# A nanobody against a Gilvibacter C40 family peptidase

The surface this nanobody covers on the Gilvibacter C40 family peptidase combines a loop leading into a short helix, a neighbouring patch of nonpolar side chains, and the edge of a strand. All structures and binding effects described here are computed predictions, not experimental findings.

Target sequence: MKKYYLLPLLLLMIACGSKQNTRTSRTTKTTTRTTSSATNSNAKAEQIISYAKSFEGVKYRYGGTSRSGMDCSGLIFTAFKQAGFQLPRVSRDMATRGKAISLSQINPGDLLFFQTNKSRNVINHVGLIVSNSGGEISFIHATTSRGVIVSKLTENYWRSAFVGARRVL

Starting nanobody: QVQLVESGGGLVQAGGSLRLSCAASRSVSSVDIDGWYRQAPGKQRELVADILIGGSLNYADSVKGRFTIARDNAKNTAYLQMNSLKPEDTAVYYCNAKSYAVIVRDLWGQGTQVTVSS

Predicted structure:
């Protein structure tokens, strides 16, 4: 499965965060809240990560939540849903959930949020942290050019686009 | 709301050492103290050292091999060990943090004076 740096990826990724999806529109028209208080944190994080990794290679599809194609928030939405967590469908709304966490305090299972459109503070991309070994943060996400891949936060493109992290578990 | 507090500055003779510390005024999980800057009289504020995403350490050429930045994540405290100090290291030293409460933004301390006498 599975895109960078050039180009127009920035413009295409806005669509990931802003477009209504048929199912999410039904849900996001109301204030959606998700609570993680009823779950086991470390075991749930490993379950969600393992499931998200099973989609590695899946092609990008705007609005997608399945092996036939996924967008950035669709991957995260689907992986958390399988573990019993209901997150908002759109990355910008996901970024309002849970607890804000600095990079020095992150764990696998935390979410990374990105802004690829420099003109405004608009979150339009999300990834799931899969490891943090010696400060080397890796995350899984759905990208327009390469589908679902694991990337490192130290890659220049993602480092410069990074705007925040959240713990929802 | 969160303030950064520097300490450890002072007067020292050339060749000496100082250790600066910087801590947040209260404990929060959404702040990383990542950097040290300095401003000498009549000059612009310049980077001294920072901790990059991924944990790599970055130093200004003028301090490489003499200064060491470190962070204690449990205490959310950053340190700058300054060895082999020179008169040209005389400046106000500021710490810098990233705040993640909404969108990542910079926070600055009020500064601590370091004076290196010849």
């Amino acid at each position: 499965m599975k895109k960078y740096y050039l180009l127009p990826l920035l413009l295409l990724m806005i669509a990931c965060g802003s477009k209504q999806n048929t199912r999410t529109s039904r849900t996001t028209k109301t204030t959606t809240r998700t609570t993680s208080s009823a779950t086991n944190s470390n075991a749930k994080a490993e379950q969600i990560i393992s499931y998200a990794k099973s989609f590695e290679g899946v092609k990008y599809r705007y609005g997608g939540t399945s092996r036939s194609g996924m967008d950035c928030s669709g991957l995260i939405f689907t992986a958390f849903k399988q573990a019993g967590f209901q997150l908002p469908r759109v990355s910008r709304d996901m970024a309002t959930r849970g607890k804000a966490i600095s990079l020095s305090q992150i764990n696998p299972g935390d979410l990374l949020f990105f802004q690829t459109n420099k003109s405004r503070n608009v979150i339009n991309h999300v990834g799931l942290i899969v490891s943090n070994s010696g400060g080397e943060i890796s995350f899984i996400h759905a990208t327009t050019s390469r589908g679902v891949i694991v990337s490192k936060l130290t890659e220049n493109y993602w480092r410069s686009a990074f705007v925040g992290a959240r713990r929802v578990l | 709301q969160v303030q950064l507090v520097e300490s450890g500055g002072g007067l020292v003779q050339a060749g000496g050492s100082l250790r600066l510390s910087c801590a947040a005024s209260r404990s929060v999980s959404s702040v990383d103290i990542d950097g040290w800057y300095r401003q000498a009289p009549g000059k612009q504020r310049e980077l001294v050292a920072d901790i990059l995403i991924g944990g790599s350490l970055n130093y200004a050429d003028s301090v490489k091999g003499r200064f060491t930045i470190a962070r204690d994540n449990a205490k959310n405290t950053a340190y700058l060990q300054m060895n082999s100090l020179k008169p040209e290291d005389t400046a106000v030293y500021y710490c810098n943090a990233k705040s993640y409460a909404v969108i990542v933004r910079d926070l600055w301390g009020q500064g601590t004076q370091v004076t290196v006498s010849s």

Numbering runs sequentially along each chain, without an antibody scheme. Each trial modifies the template, meaning the best design so far, and is compared with it.

## The binding loops and the target's nonpolar patch

Trial 1 changes serine 29 to isoleucine, valine 31 to glutamine and aspartate 32 to methionine in CDR1, plus tyrosine 100 to tryptophan in CDR3. The variant is predicted to bind far worse. In the template, Ser29 hydrogen-bonds to target Ala100 and Ser102, and Asp32 to target Ser102, Leu103 and Ser104. Binder Val31 grazes target Ser102, while binder Tyr100 rests against target Ser102, Leu103 and Phe162. The variant has no reliable pose. Losing polar side chains may contribute, but no single substitution can be blamed.

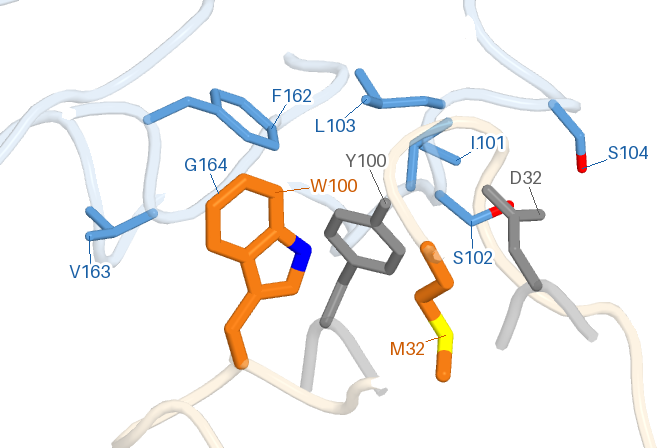
Tyrosine 100 to tryptophan and aspartate 32 to methionine, overlaid on the template's pose near target Ser102, Leu103 and Phe162, with old side chains gray, new ones orange and target residues blue. In every panel, a dashed line is a polar contact in that particular model; the description keeps to bonds found in a majority of the models.

Trial 2 combines serine 29 to aspartate, tyrosine 100 to tryptophan, alanine 101 to aspartate and isoleucine 103 to histidine. Against the target, it is expected to perform worse than the template. Binder Ala101 normally offers a backbone hydrogen bond to target Arg166, and binder Ile103 lies against target Ile123 and Val163. Histidine may suit that nonpolar pair poorly, but the variant's placement is uncertain and the effects cannot be separated.

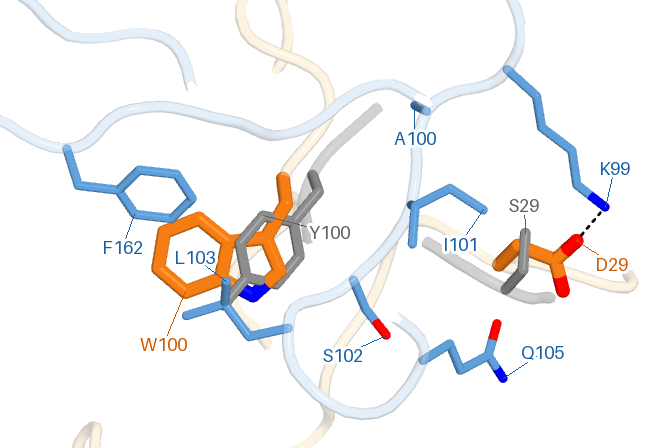
Tyrosine 100 to tryptophan and serine 29 to aspartate, with target Ala100, Ser102, Leu103 and Phe162.

In trial 3, swapping isoleucine 53 to glutamine in CDR2 leaves a far weaker predicted binder. The isoleucine nestles against target Leu103, Leu153 and Arg159, whereas the variant finds no dependable pose. A polar amide is probably a poor partner for the leucines.

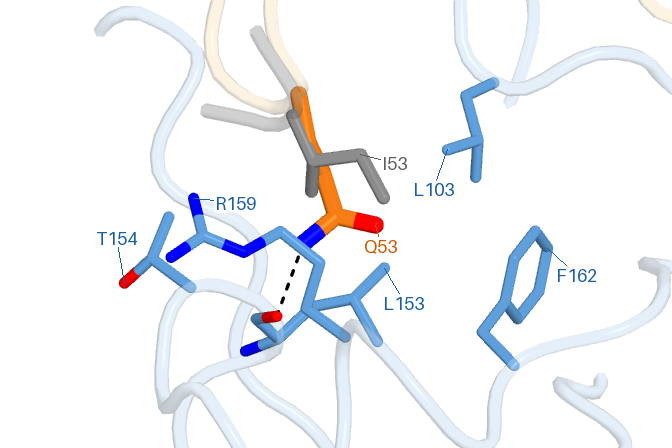
Isoleucine 53 to glutamine, with target Leu103, Leu153 and Arg159.

Trial 4 changes aspartate 32 to tyrosine, isoleucine 53 to leucine, tyrosine 100 to tryptophan and valine 104 to isoleucine. Predicted binding is worse. Binder Val104 ordinarily pairs its backbone with target Val163 and lies against it too. Most of these substitutions are conservative, but each alters an established contact, and without a trustworthy pose the cause stays open.

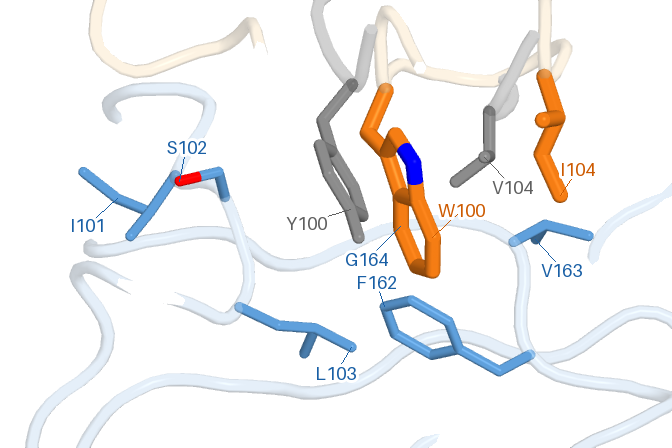
Tyrosine 100 to tryptophan and valine 104 to isoleucine, overlaid on the template's pose near target Leu103, Phe162 and Val163.

Trial 5, glycine 54 to phenylalanine in CDR2, performs far worse than the template in the prediction. The glycine only brushes target Gly134, Gly135 and Thr154, and the variant cannot be placed with confidence. There may be no room for a ring, or the loop may need a backbone shape that favors glycine.

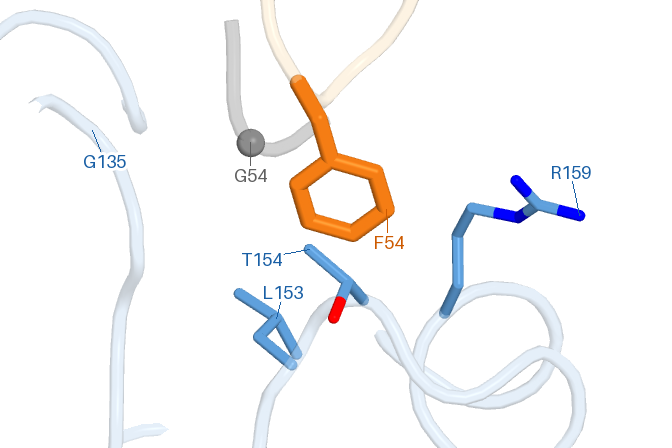
Glycine 54 to phenylalanine, with target Gly135, Leu153 and Thr154.

## The margins of the interface

In trial 6, swapping valine 102 to isoleucine in CDR3 is expected to leave a roughly equal binder. The valine skims target Val163, and the isoleucine skims both Val163 and Arg166. Such light contact probably gains little from an extra carbon. The template keeps valine.

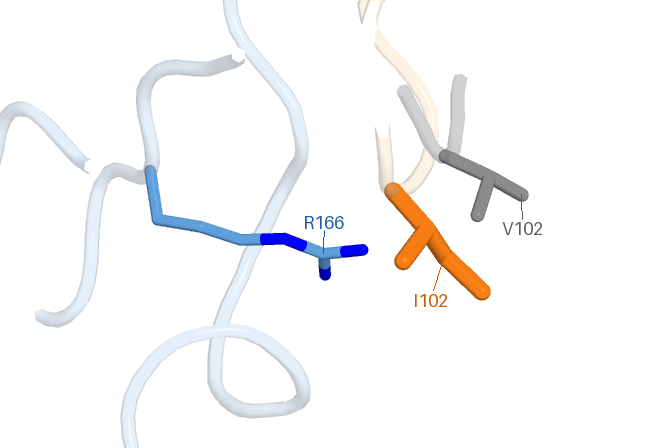
Valine 102 to isoleucine, beside target Arg166.

Trial 7 changes serine 29 to glutamate, and the variant is predicted to bind worse. The serine hydrogen-bonds to target Ala100 and Ser102, partly through its backbone, while the variant has no settled pose. A longer, charged side chain may fit poorly so near the target's main chain.

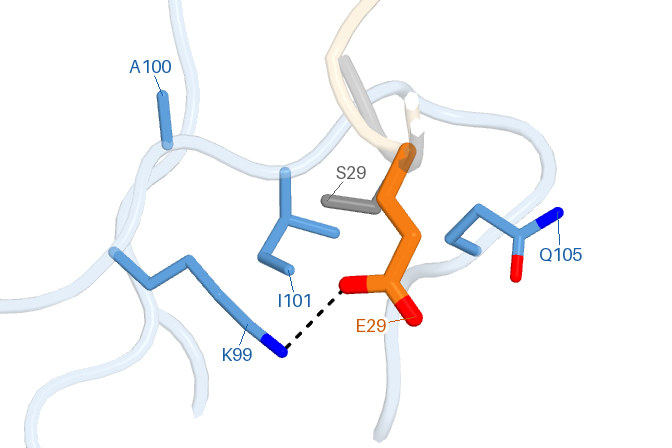
Serine 29 to glutamate, with target Lys99, Ala100 and Gln105.

Trial 8, glycine 54 to arginine, is computed to perform worse than the template. The light touch on target Gly134, Gly135 and Thr154 again gives way to an uncertain placement. Since arginine and phenylalanine differ so much chemically, their shared bulk or the loss of glycine's flexibility is the likelier explanation.

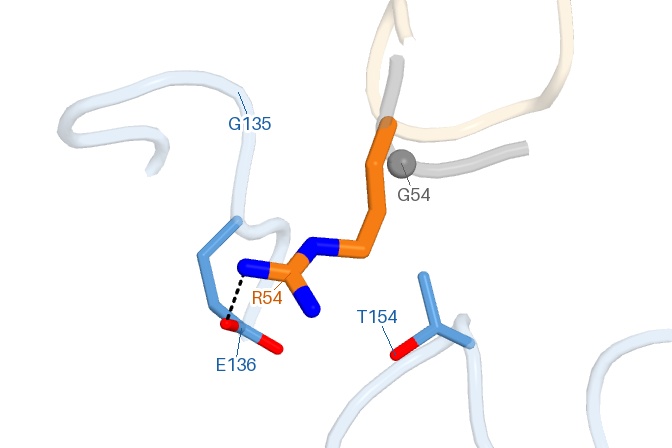
Glycine 54 to arginine, with target Gly135, Glu136 and Thr154.

In trial 9, swapping serine 30 to proline in CDR1 gives a stronger predicted binder. The serine sits against target Ala100, and the proline extends that contact to Ile101 and Ser102. Its ring offers nonpolar surface and may stiffen the loop. Binder Ser29 loses its hydrogen bonds to target Ala100 and Ser102, so these appear dispensable. Pro30 joins the template.

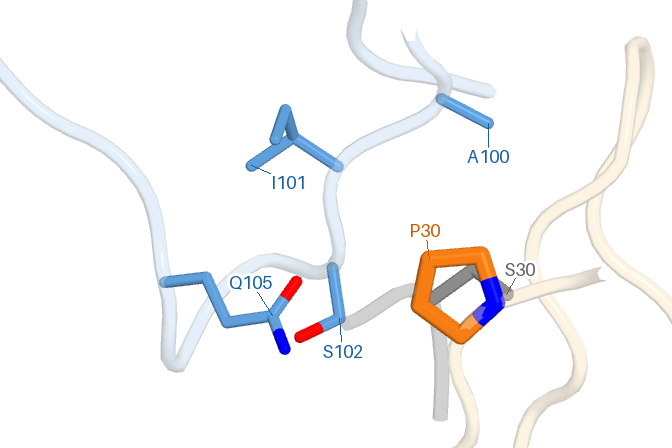
Serine 30 to proline, with target Ala100, Ile101 and Ser102.

Trial 10 changes glycine 55 to asparagine in CDR2, and predicted binding improves. The glycine makes no steady contact, while the asparagine just reaches target Gly134 and Gly135. So faint a contact does not clearly explain the gain. Asn55 is carried forward.

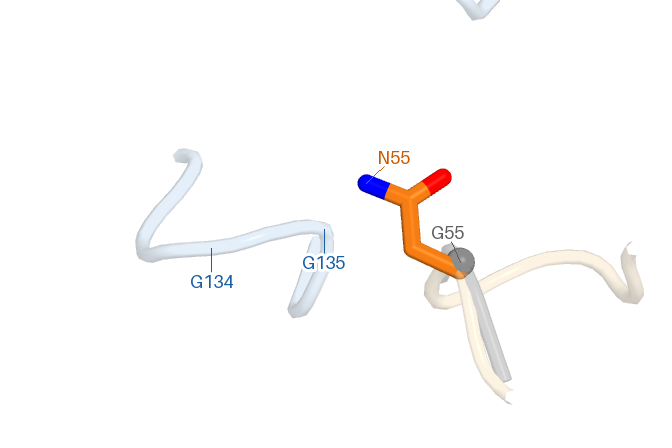
Glycine 55 to asparagine, with target Gly134 and Gly135.

## The strand edge and the central contacts

Trial 11, valine 104 to threonine in CDR3, is expected to perform worse than the template. Backbone pairing with target Val163 survives, but the side chain trades its packing on that residue for a hydrogen bond to its main chain. The residues are similar in shape, which suggests that nonpolar contact is worth more here than the hydroxyl's bond.

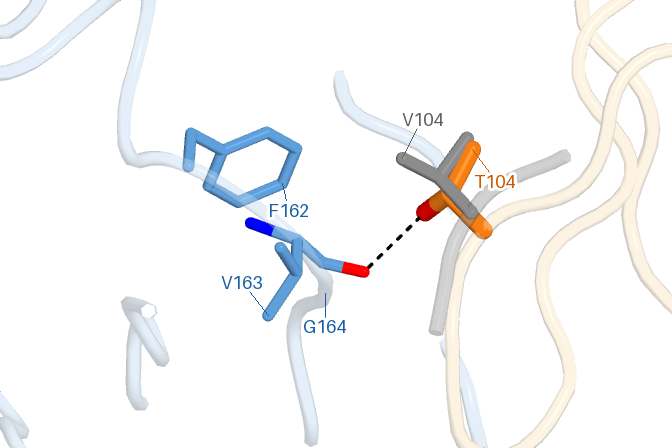
Valine 104 to threonine, with target Phe162, Val163 and Gly164.

In trial 12, swapping leucine 52 to lysine, serine 99 to aspartate, isoleucine 103 to leucine and valine 104 to lysine leaves a stronger predicted binder. Binder positions 52 and 99 make no steady contact before or after, and binder Leu103 preserves the packing on target Ile123 and Val163. Binder Lys104 keeps both backbone pairing and packing with target Val163, and adds a hydrogen bond to the main chain of target Phe162.

Lysine's hydrocarbon stem and charged tip could serve both roles, though the gain cannot be assigned to it alone. Meanwhile binder Pro30 loses its packing on target Ser102, and binder Tyr100 on target Ile101 and Leu103. All four substitutions enter the template.

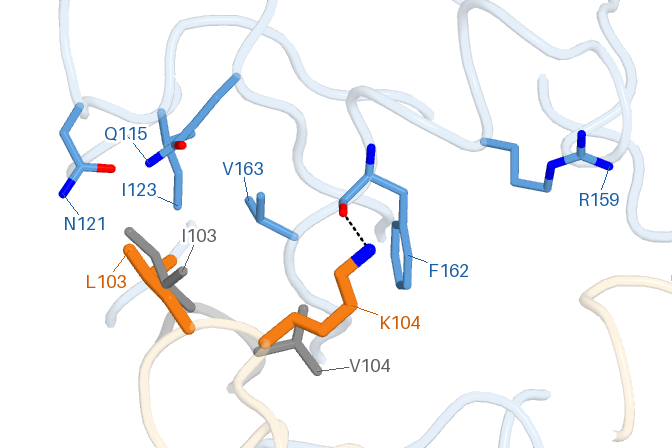
Isoleucine 103 to leucine and valine 104 to lysine, with target Ile123, Phe162 and Val163.

Trial 13 changes tyrosine 100 to isoleucine, and the variant is predicted to bind far worse. The tyrosine lies against target Ser102 and Phe162, but the variant yields no credible pose. A short, branched side chain probably cannot replace the ring's broad face.

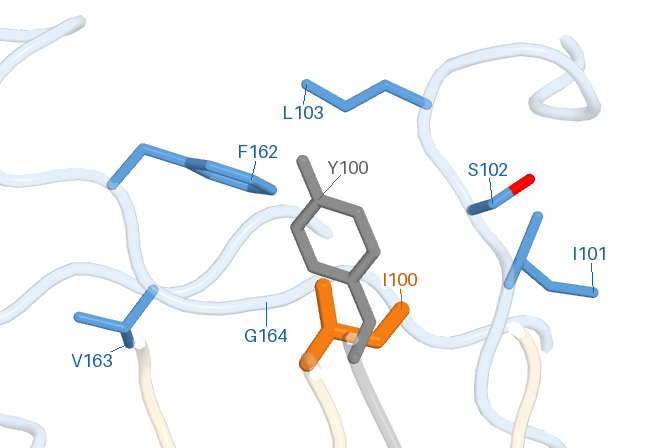
Tyrosine 100 to isoleucine, with target Ser102, Leu103 and Phe162.

Trial 14 combines aspartate 32 to tyrosine, isoleucine 53 to valine, glycine 54 to isoleucine and lysine 104 to arginine. Its computed performance falls far below the template's, and no firm pose emerges. It removes the carboxylate facing target Ser102 and Ser104, shortens the side chain facing target Leu103 and Leu153, adds bulk near target Gly135 and alters the contact at target Val163. Any of these could contribute.

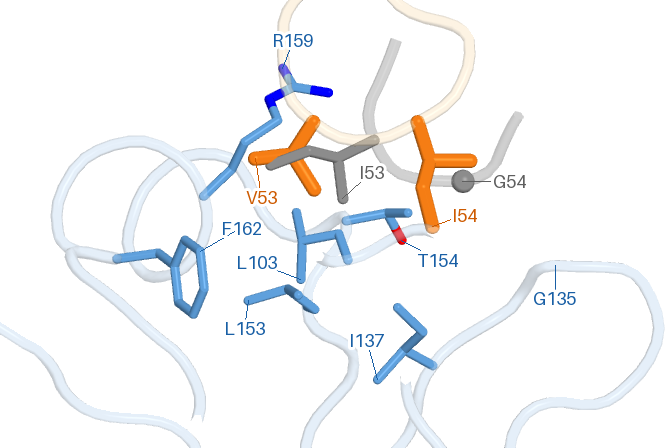
Isoleucine 53 to valine and glycine 54 to isoleucine, with target Leu103, Gly135, Leu153 and Thr154.

In trial 15, swapping proline 30 to valine, valine 31 to isoleucine, aspartate 32 to tyrosine and isoleucine 53 to lysine is expected to leave a far weaker binder. The template's proline against target Ala100 and Ile101 is gone, as is its aspartate at target Ser102 and Ser104. A positive charge also replaces the isoleucine beside target Leu153 and Arg159. That seems unfavorable, but the pose is unresolved and no substitution is isolated.

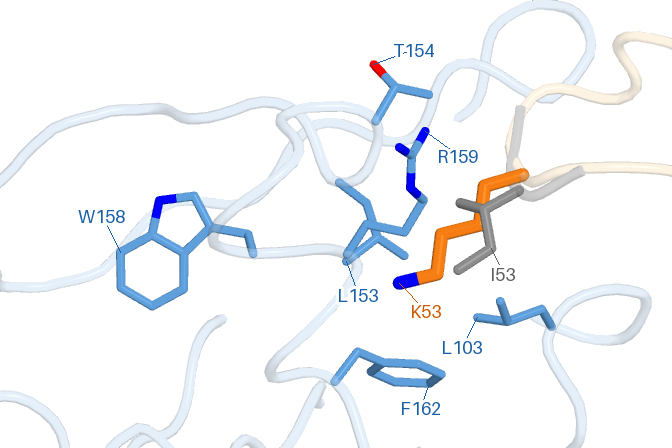
Isoleucine 53 to lysine, overlaid on the template's pose near target Leu103, Leu153 and Arg159.

Trial 16 changes tyrosine 100 to histidine, and predicted binding is far worse. Histidine still lies against target Ser102 and Phe162, and binder Asp32 gains packing on target Leu103, but binder Lys104 loses its backbone pairing with target Val163. The smaller, more polar ring may seat CDR3 less well, although the contacts only partly explain so large a drop.

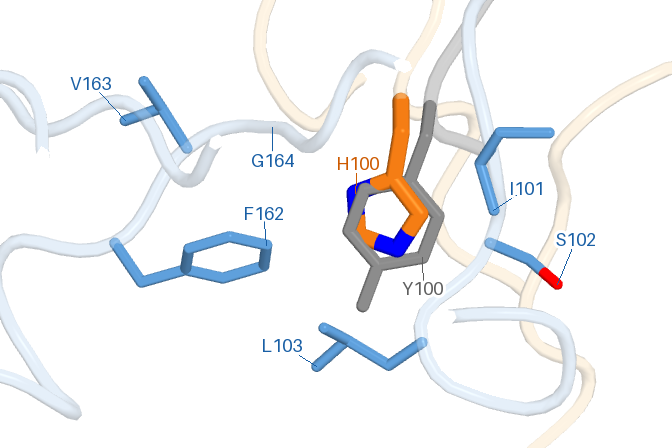
Tyrosine 100 to histidine, with target Ser102, Leu103 and Phe162.

## What this surface asks of a binder

The best design comes from trial 12 and carries Pro30, Lys52, Asn55, Asp99, Leu103 and Lys104. It is predicted to bind far better than the start, with moderate confidence in its modelled interface.

Final nanobody: QVQLVESGGGLVQAGGSLRLSCAASRSVSPVDIDGWYRQAPGKQRELVADIKIGNSLNYADSVKGRFTIARDNAKNTAYLQMNSLKPEDTAVYYCNAKDYAVLKRDLWGQGTQVTVSS

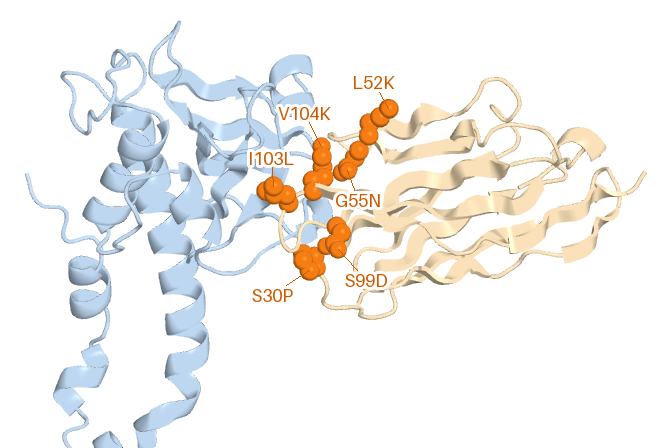
The whole final complex, with the target pale blue, the binder pale orange and side chains that differ from the start as orange spheres.

In CDR1, the predictions favor proline at position 30, against target Ala100 and Ile101. They also support keeping Asp32, whose carboxylate suits the hydroxyls and backbone around target Ser102 to Ser104, though it is only ever replaced alongside other substitutions. In CDR2, they favor nonpolar Ile53 against target Leu103, Leu153 and Arg159, followed by Gly54 and Asn55.

In CDR3, they favor Tyr100 against target Ser102 and Phe162, and an aliphatic residue at binder position 103 against target Ile123 and Val163. Binder position 104 does best when it both pairs with and packs against target Val163, as valine and lysine do.

On the binder, the predictions argue against glutamate at 29, glutamine at 53, bulk at 54, isoleucine or histidine at 100, and threonine at 104. Tryptophan at 100 also warrants caution, though it appears only in combinations.